Biochemist: Which surface does this nanobody cover on its target, a type II peptidyl carrier protein (PCP) from actinomycetes?

Target: MSTVSDTAAGSSLEEKVTRIWTGVLGTSGEEGATFIELGGQSVSAVRIATRIQEELDIWVDIGVLFDDPDLPTFIAAVVRTADAAGGEGSGTQ

Starting nanobody: QVQLVESGGALVQPGGSLRLSCAASGRTFMILNVDWYRQAPGKEREWVALIDINYDLTLYEDSVKGRFTISRDDARNTVYLQMNSLKPEDTAVYYCAADLSIDGRYRTYWGQGTQVTVSS

Computed backbone of the complex, before any changes:
């Protein structure tokens, strides 16, 4: 049963990012909708980034959101940031 | 329950200054960011400024940049909006709103508002 928990933990990161994105923007960005197309603005970008930091302890570069990603692209950026932090230690300094 | 209380609103001459306060109290909570909004009579509420705690950054609406400064005092659990070079068009009820995390759930709390009147 710990194997199932491990699988859920992997899905949990992408699920948490999706929930934060959807909660701030009001929709999940279906069918390739981008941050700006969903009504994203500077405030939205800050809210998404800080919620990800609070919930996941991942310091995503807010500028990634201003590059106008769709949700899958943003998730990949969060994962990439998490992987880099694991190699360097935490960005919690 | 979390409570936000604004204070500092007053009548002031054009060109004057005011400092608004947004004091948070209540149960244990993690404040992520605080916004200031304002609403003039007959107009929709508009966003004014944001301070984000975790990223330690501030954002401002274009019409207030260079005149308004948002800051915080963690010891008093209070956020401030320093308003300089006030204009009649800044007349409004000012509201603070805080984005909070409680057990991984996000919720926005609003204050009751404080009146700012800029008149000669």
């Amino acid at each position: 049963m710990s194997t199932v928990s491990d699988t859920a933990a992997g899905s949990s990161l992408e699920e948490k990012v999706t929930r934060i994105w959807t909660g701030v923007l009001g929709t999940s960005g279906e069918e390739g909708a981008t941050f700006i197309e969903l009504g994203g603005q500077s405030v939205s970008a800050v809210r998404i980034a800080t919620r990800i930091q609070e919930e996941l302890d991942i310091w995503v570069d807010i500028g990634v959101l201003f590059d106008d990603p769709d949700l899958p692209t943003f998730i990949a950026a969060v994962v990439r940031t998490a992987d880099a932090a694991g190699g360097e230690g935490s960005g919690t300094q | 329950q979390v409570q936000l209380v604004e204070s500092g609103g007053a009548l002031v001459q054009p060109g004057g200054s005011l400092r608004l306060s947004c004091a948070a109290s209540g149960r244990t909570f993690m404040i992520l960011n605080v916004d200031w909004y304002r609403q003039a009579p007959g107009k929709e509420r508009e966003w004014v400024a944001l301070i984000d705690i975790n990223y330690d950054l501030t954002l401002y609406e274009d019409s207030v940049k260079g005149r308004f400064t948002i800051s915080r005092d963690d010891a008093r659990n209070t956020v401030y909006l320093q308003m300089n070079s006030l204009k009649p068009e800044d007349t409004a009820v000012y509201y603070c709103a805080a984005d909070l995390s409680i057990d991984g759930r996000y919720r926005t709390y609003w204050g009751q508002g404080t009146q700012v009147t800029v008149s000669s």

Structural biologist: A mostly helical face, with hydrophobic V43, V46, W59 and I62, polar T50, and charged R47, R51, E54 and E55. The structures and binding effects, however plausible, are computed rather than measured.

Biochemist: With the starting nanobody as template, would the replacements M30→H and D35→W in CDR1 tighten or loosen its grip?

Structural biologist: Tighten it, by prediction. D35's salt bridge to target R47 gives way to W35 packing against target V43 and R47, while position 30 loses a marginal contact. Burying more nonpolar surface may help, though neither replacement is tested alone. Both enter the template.

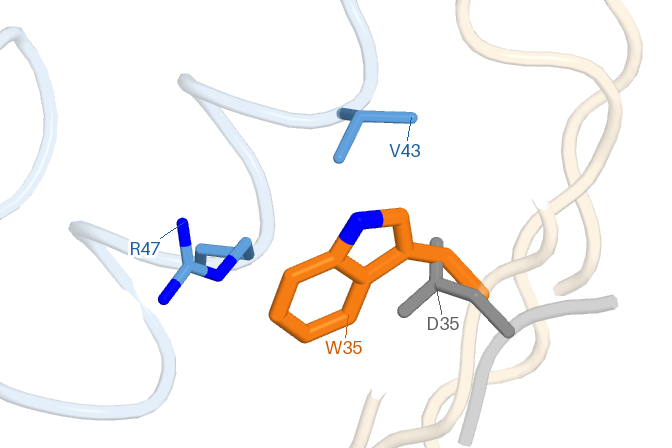
D35→W beside target V43 and R47, with the old side chain gray, the new orange and target residues blue. Only one of the repeated predictions is pictured each time, with dashes for its possible hydrogen bonds; the discussion ignores those that don't recur across predictions.

Biochemist: What's the likely effect of L59→G and D99→G?

Structural biologist: Likely a large loss in binding, with no reliable pose. In the template, L59 rests against target S42 and V46, and CDR3's D99 now pairs with target R47. Glycine has no side chain for either job.

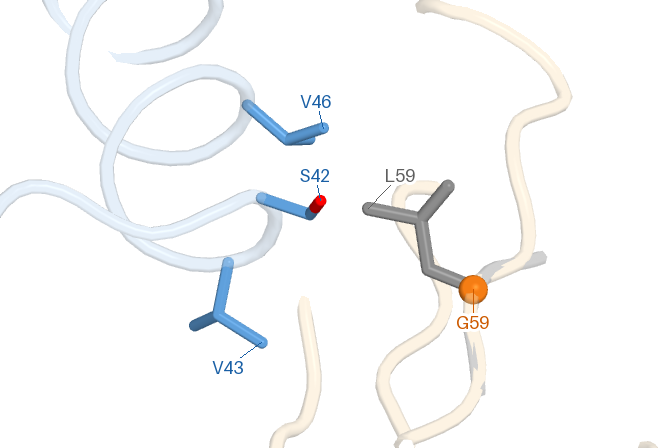
L59→G overlaid on the template's pose, near target S42, V43 and V46.

Biochemist: After L50→Y and Y55→R in CDR2, how does binding compare with the template's?

Structural biologist: It is predicted to be far worse, and the placement is uncertain. L50 covers target V43 and V46; Y55 lies against target A49, T50, W59 and I62. Extra bulk and charge may suit these largely nonpolar patches poorly.

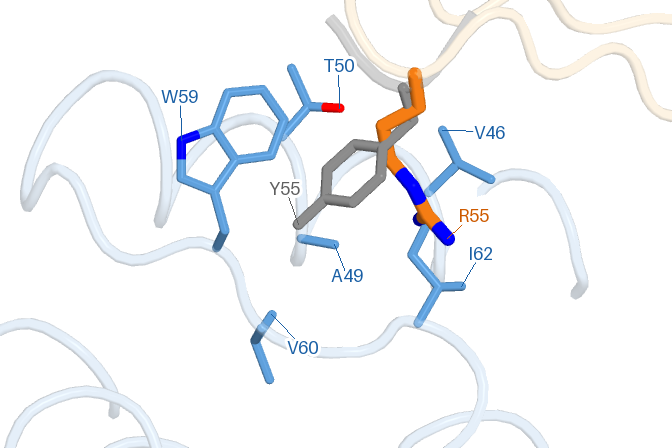
Y55→R overlaid on the template's pose, near target A49, W59 and I62.

Biochemist: Can N54→P and D99→Y be regarded as beneficial?

Structural biologist: No, they are modelled as very detrimental, with no convincing complex. Proline cannot reproduce N54's hydrogen bond to target Q53, nor tyrosine D99's salt bridge to target R47.

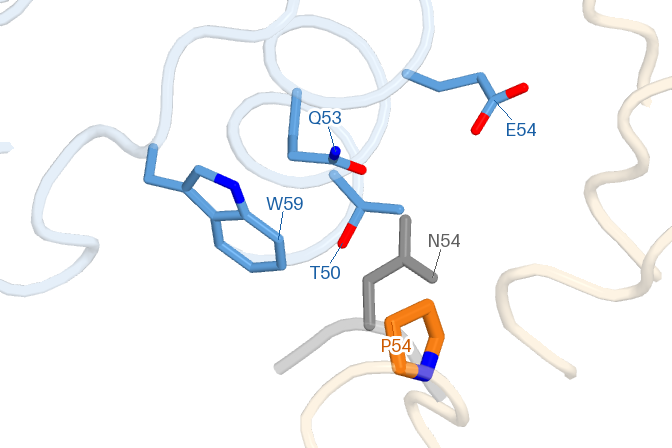
N54→P overlaid on the template's pose, near target T50, Q53 and W59.

Biochemist: Would L50→I and N54→T tighten or loosen the grip?

Structural biologist: Tighten it, the prediction says. I50 still covers target V43 and V46. T54 keeps target T50 and W59, and packs against Q53 instead of hydrogen-bonding to it. Beta-branched side chains may fit more snugly, but the contacts hardly explain the gain. Both join the template.

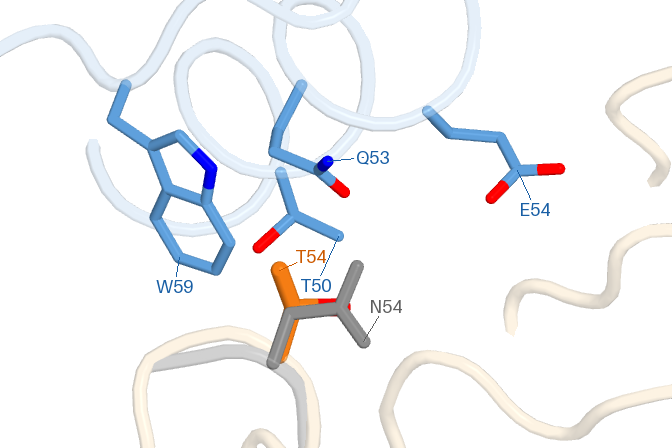
N54→T beside target T50, Q53 and W59.

Biochemist: What should we expect from H30→F and D99→E?

Structural biologist: A large predicted loss in binding. Position 30 has no stable contact either way. The pose shifts, E99 only grazes target R47, and binder S101 and T108 lose hydrogen bonds. Charge is conserved, so aspartate's shorter reach may matter.

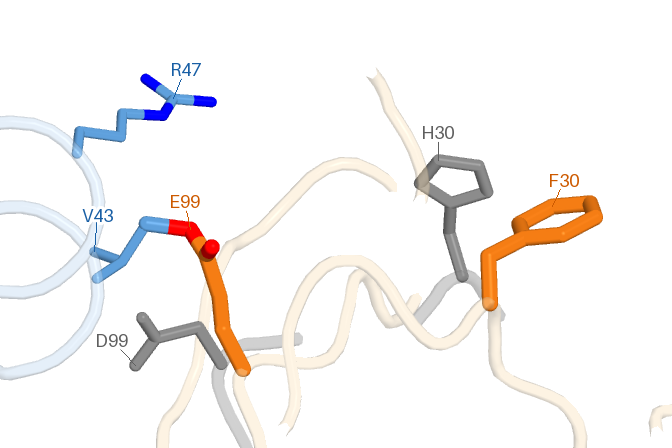
D99→E and H30→F with target V43 and R47, the old binder overlaid on the new pose.

Biochemist: How does the binder compare following N33→E and D52→N?

Structural biologist: It is expected to bind worse than the template. E33 gains a salt bridge to target R47 and N52 keeps D52's contacts, while binder Y55 stops packing against target T50. The contacts don't clearly explain the decline.

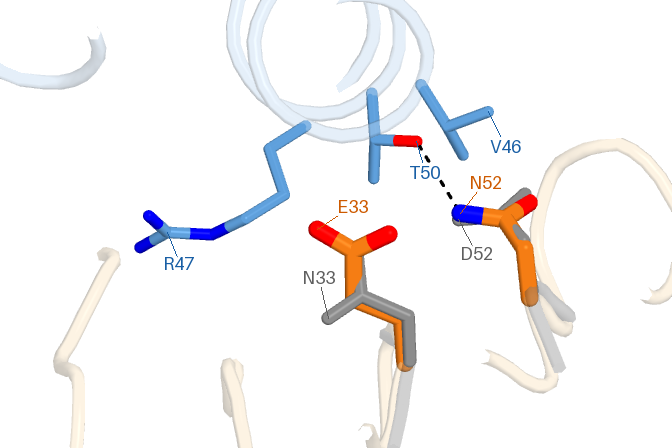
N33→E and D52→N beside target V46, R47 and T50.

Biochemist: Are N33→Y and L57→D beneficial?

Structural biologist: No, they are predicted to be very harmful, leaving no dependable pose. N33 only skims target R47 and T50, where tyrosine might crowd. L57 sits against target V46, a poor partner for a carboxylate.

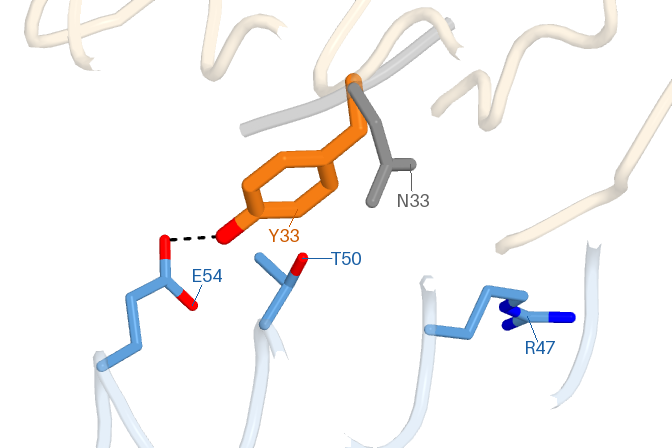
N33→Y beside target R47, T50 and E54.

Biochemist: Would W35→R and T54→G strengthen or weaken the hold?

Structural biologist: Weaken it greatly in the model, and the binder cannot be placed reliably. Arginine would put positive charge beside target R47, and glycine would give up T54's side-chain packing.

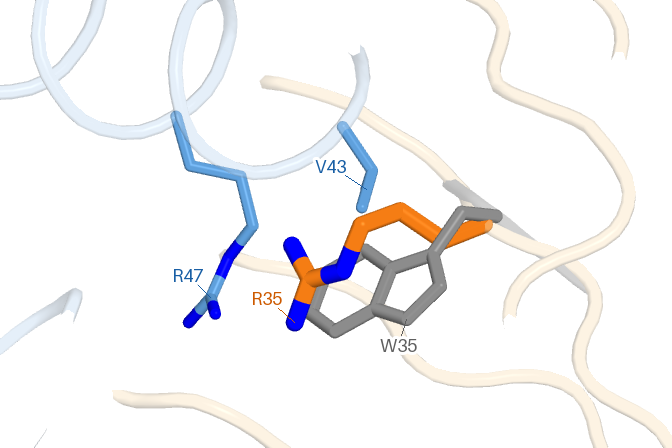
W35→R overlaid on the template's pose, near target V43 and R47.

Biochemist: What's the likely effect of I50→Y and T54→S?

Structural biologist: Likely a large loss in binding, with no trustworthy pose. As in step 3, tyrosine may be too big against target V43 and V46, although serine also lacks T54's methyl group.

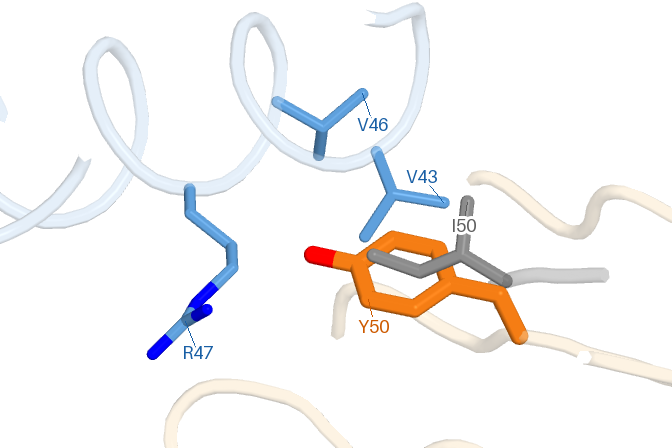
I50→Y beside target V43, V46 and R47.

Biochemist: With D52→S and Y55→F, how does the binder compare?

Structural biologist: It is predicted to bind comparably, so the template stays. F55 keeps the ring's packing but loses the hydrogen bond to target V60's backbone. S52 loses D52's hydrogen bond to target T50, while binder N33 gains one there, perhaps compensating.

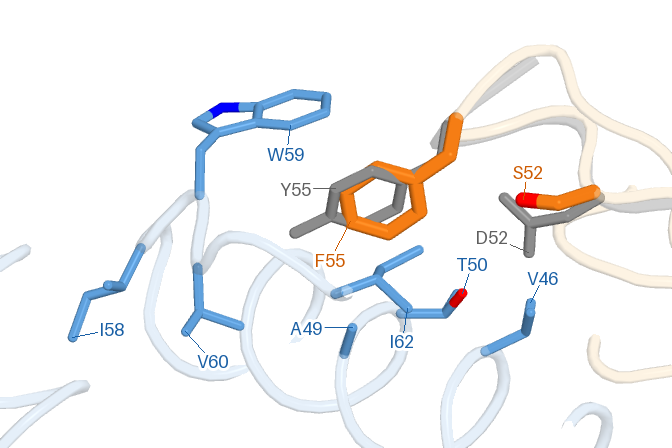
Y55→F and D52→S beside target V46, T50, W59 and V60.

Biochemist: Do T54→K and Y106→R help engage the target?

Structural biologist: No, computed binding is far worse, with no settled pose. CDR3's Y106 hydrogen-bonds to target R47 and lies against R51 and E55, so arginine there may be repelled by the target's arginines. Lysine may also fit poorly in T54's place.

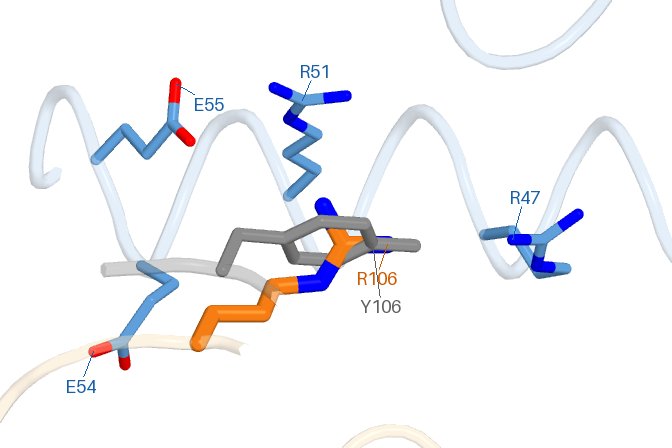
Y106→R overlaid on the template's pose, near target R47, R51 and E55.

Biochemist: Would D99→K and Y106→K tighten or loosen the grip?

Structural biologist: Loosen it sharply, by prediction, and no credible pose emerges. Both of these partners of target R47 become positive, plausibly turning attraction into repulsion.

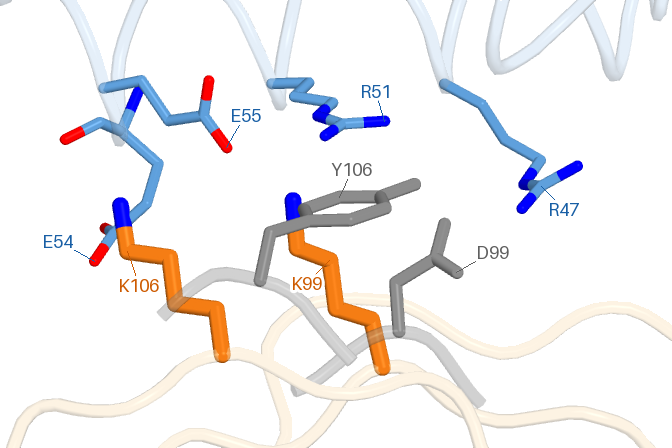
Y106→K and D99→K overlaid on the template's pose, near target R47, R51 and E55.

Biochemist: What is expected of D52→R and S101→A?

Structural biologist: Probably a large loss in binding. R52 hydrogen-bonds to target Q53 instead of T50, and binder T54 loses its packing on both. A101 lacks the hydroxyl for S101's hydrogen bond to target E54. Either could be costly.

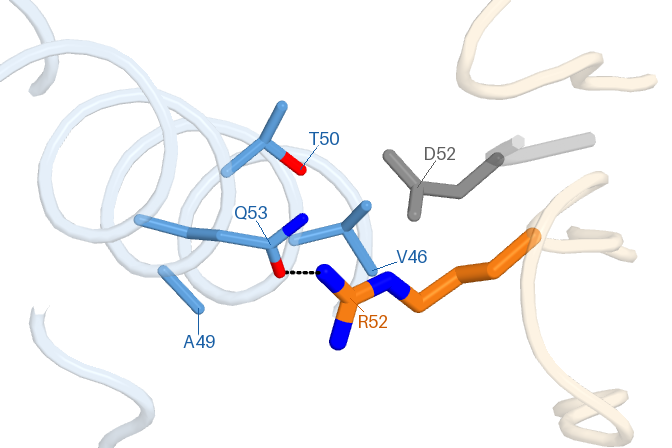
D52→R beside target V46, T50 and Q53.

Biochemist: Following W35→I and T54→L, how does the binder compare?

Structural biologist: Its modelled binding is far worse. I35 still meets target V43 and R47, but offers less surface. L54 loses target Q53, and neighbouring Y55 loses target T50 and I62, suggesting that leucine disturbs CDR2's fit.

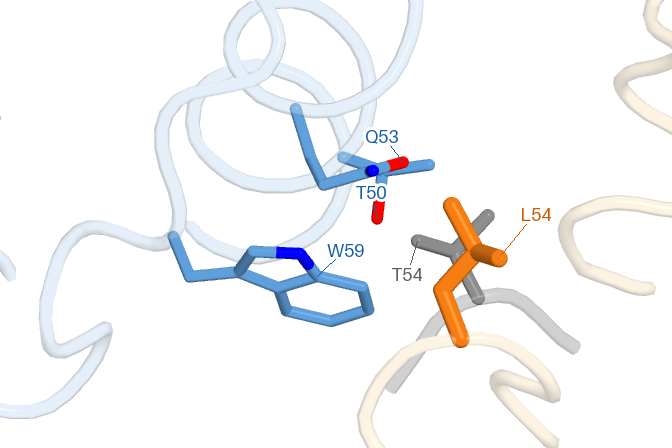
T54→L beside target T50, Q53 and W59.

Biochemist: Can S101→K and Y106→W be called beneficial?

Structural biologist: No, they are predicted to be strongly detrimental. K101 forms a salt bridge to target E54 in place of a hydrogen bond, but W106 keeps only target R51, losing R47 and E55. Those losses may outweigh the new ion pair.

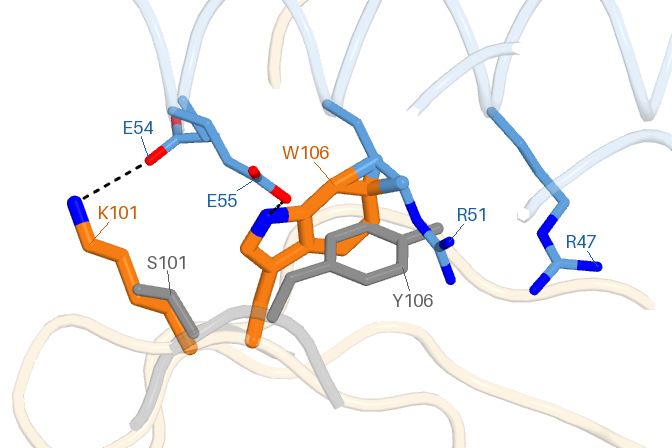
Y106→W and S101→K beside target R47, R51, E54 and E55.

Biochemist: Would T54→L and Y55→F tighten or loosen the hold?

Structural biologist: Loosen it greatly, the model suggests, with no reliable pose. In the template, both positions meet target T50 and W59. F55 is tolerated in step 11, whereas L54 also features in step 15's loss, making leucine the likelier cause.

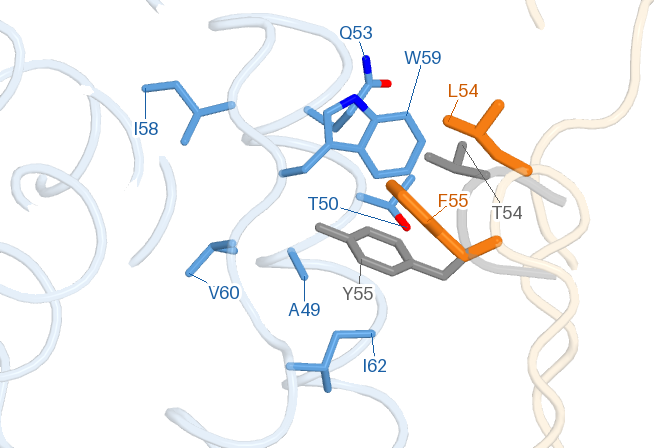
Y55→F and T54→L overlaid on the template's pose, near target T50, Q53 and W59.

Biochemist: Which design comes out best overall?

Structural biologist: The one carrying M30→H, D35→W, L50→I and N54→T, which has a confidently modelled interface and is predicted to bind better than the start.

Final nanobody: QVQLVESGGALVQPGGSLRLSCAASGRTFHILNVWWYRQAPGKEREWVAIIDITYDLTLYEDSVKGRFTISRDDARNTVYLQMNSLKPEDTAVYYCAADLSIDGRYRTYWGQGTQVTVSS

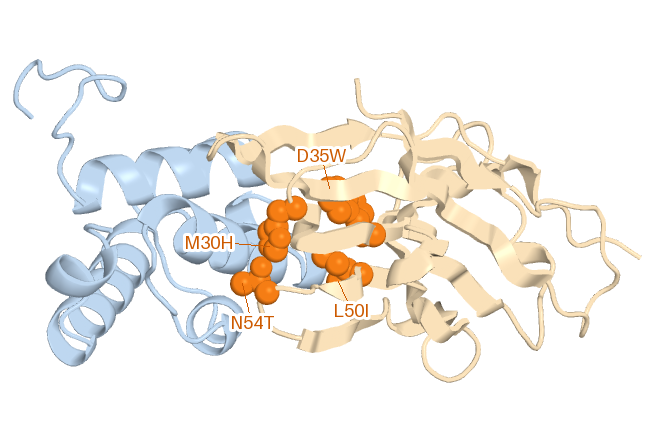
The final complex, with the target pale blue, the binder pale orange and the replaced side chains as orange spheres.

Biochemist: So what does this target want from a binder?

Structural biologist: The predictions favor hydrophobic cover for target V43 and V46, from binder W35, framework W47, I50 and L57. Beside target W59, they favor compact threonine at binder position 54 and an aromatic ring at 55, whose hydroxyl seems dispensable. At the charged patch, binder D99, Y106 and T108 hold target R47, while S101 hydrogen-bonds to target E54.

They disfavor replacing binder D99, even with glutamate, adding positive charge near the target's arginines, and putting tyrosine at binder position 50 or leucine at 54. An extra salt bridge is no guarantee of a gain. Because the replacements come in pairs, each of these preferences remains an inference.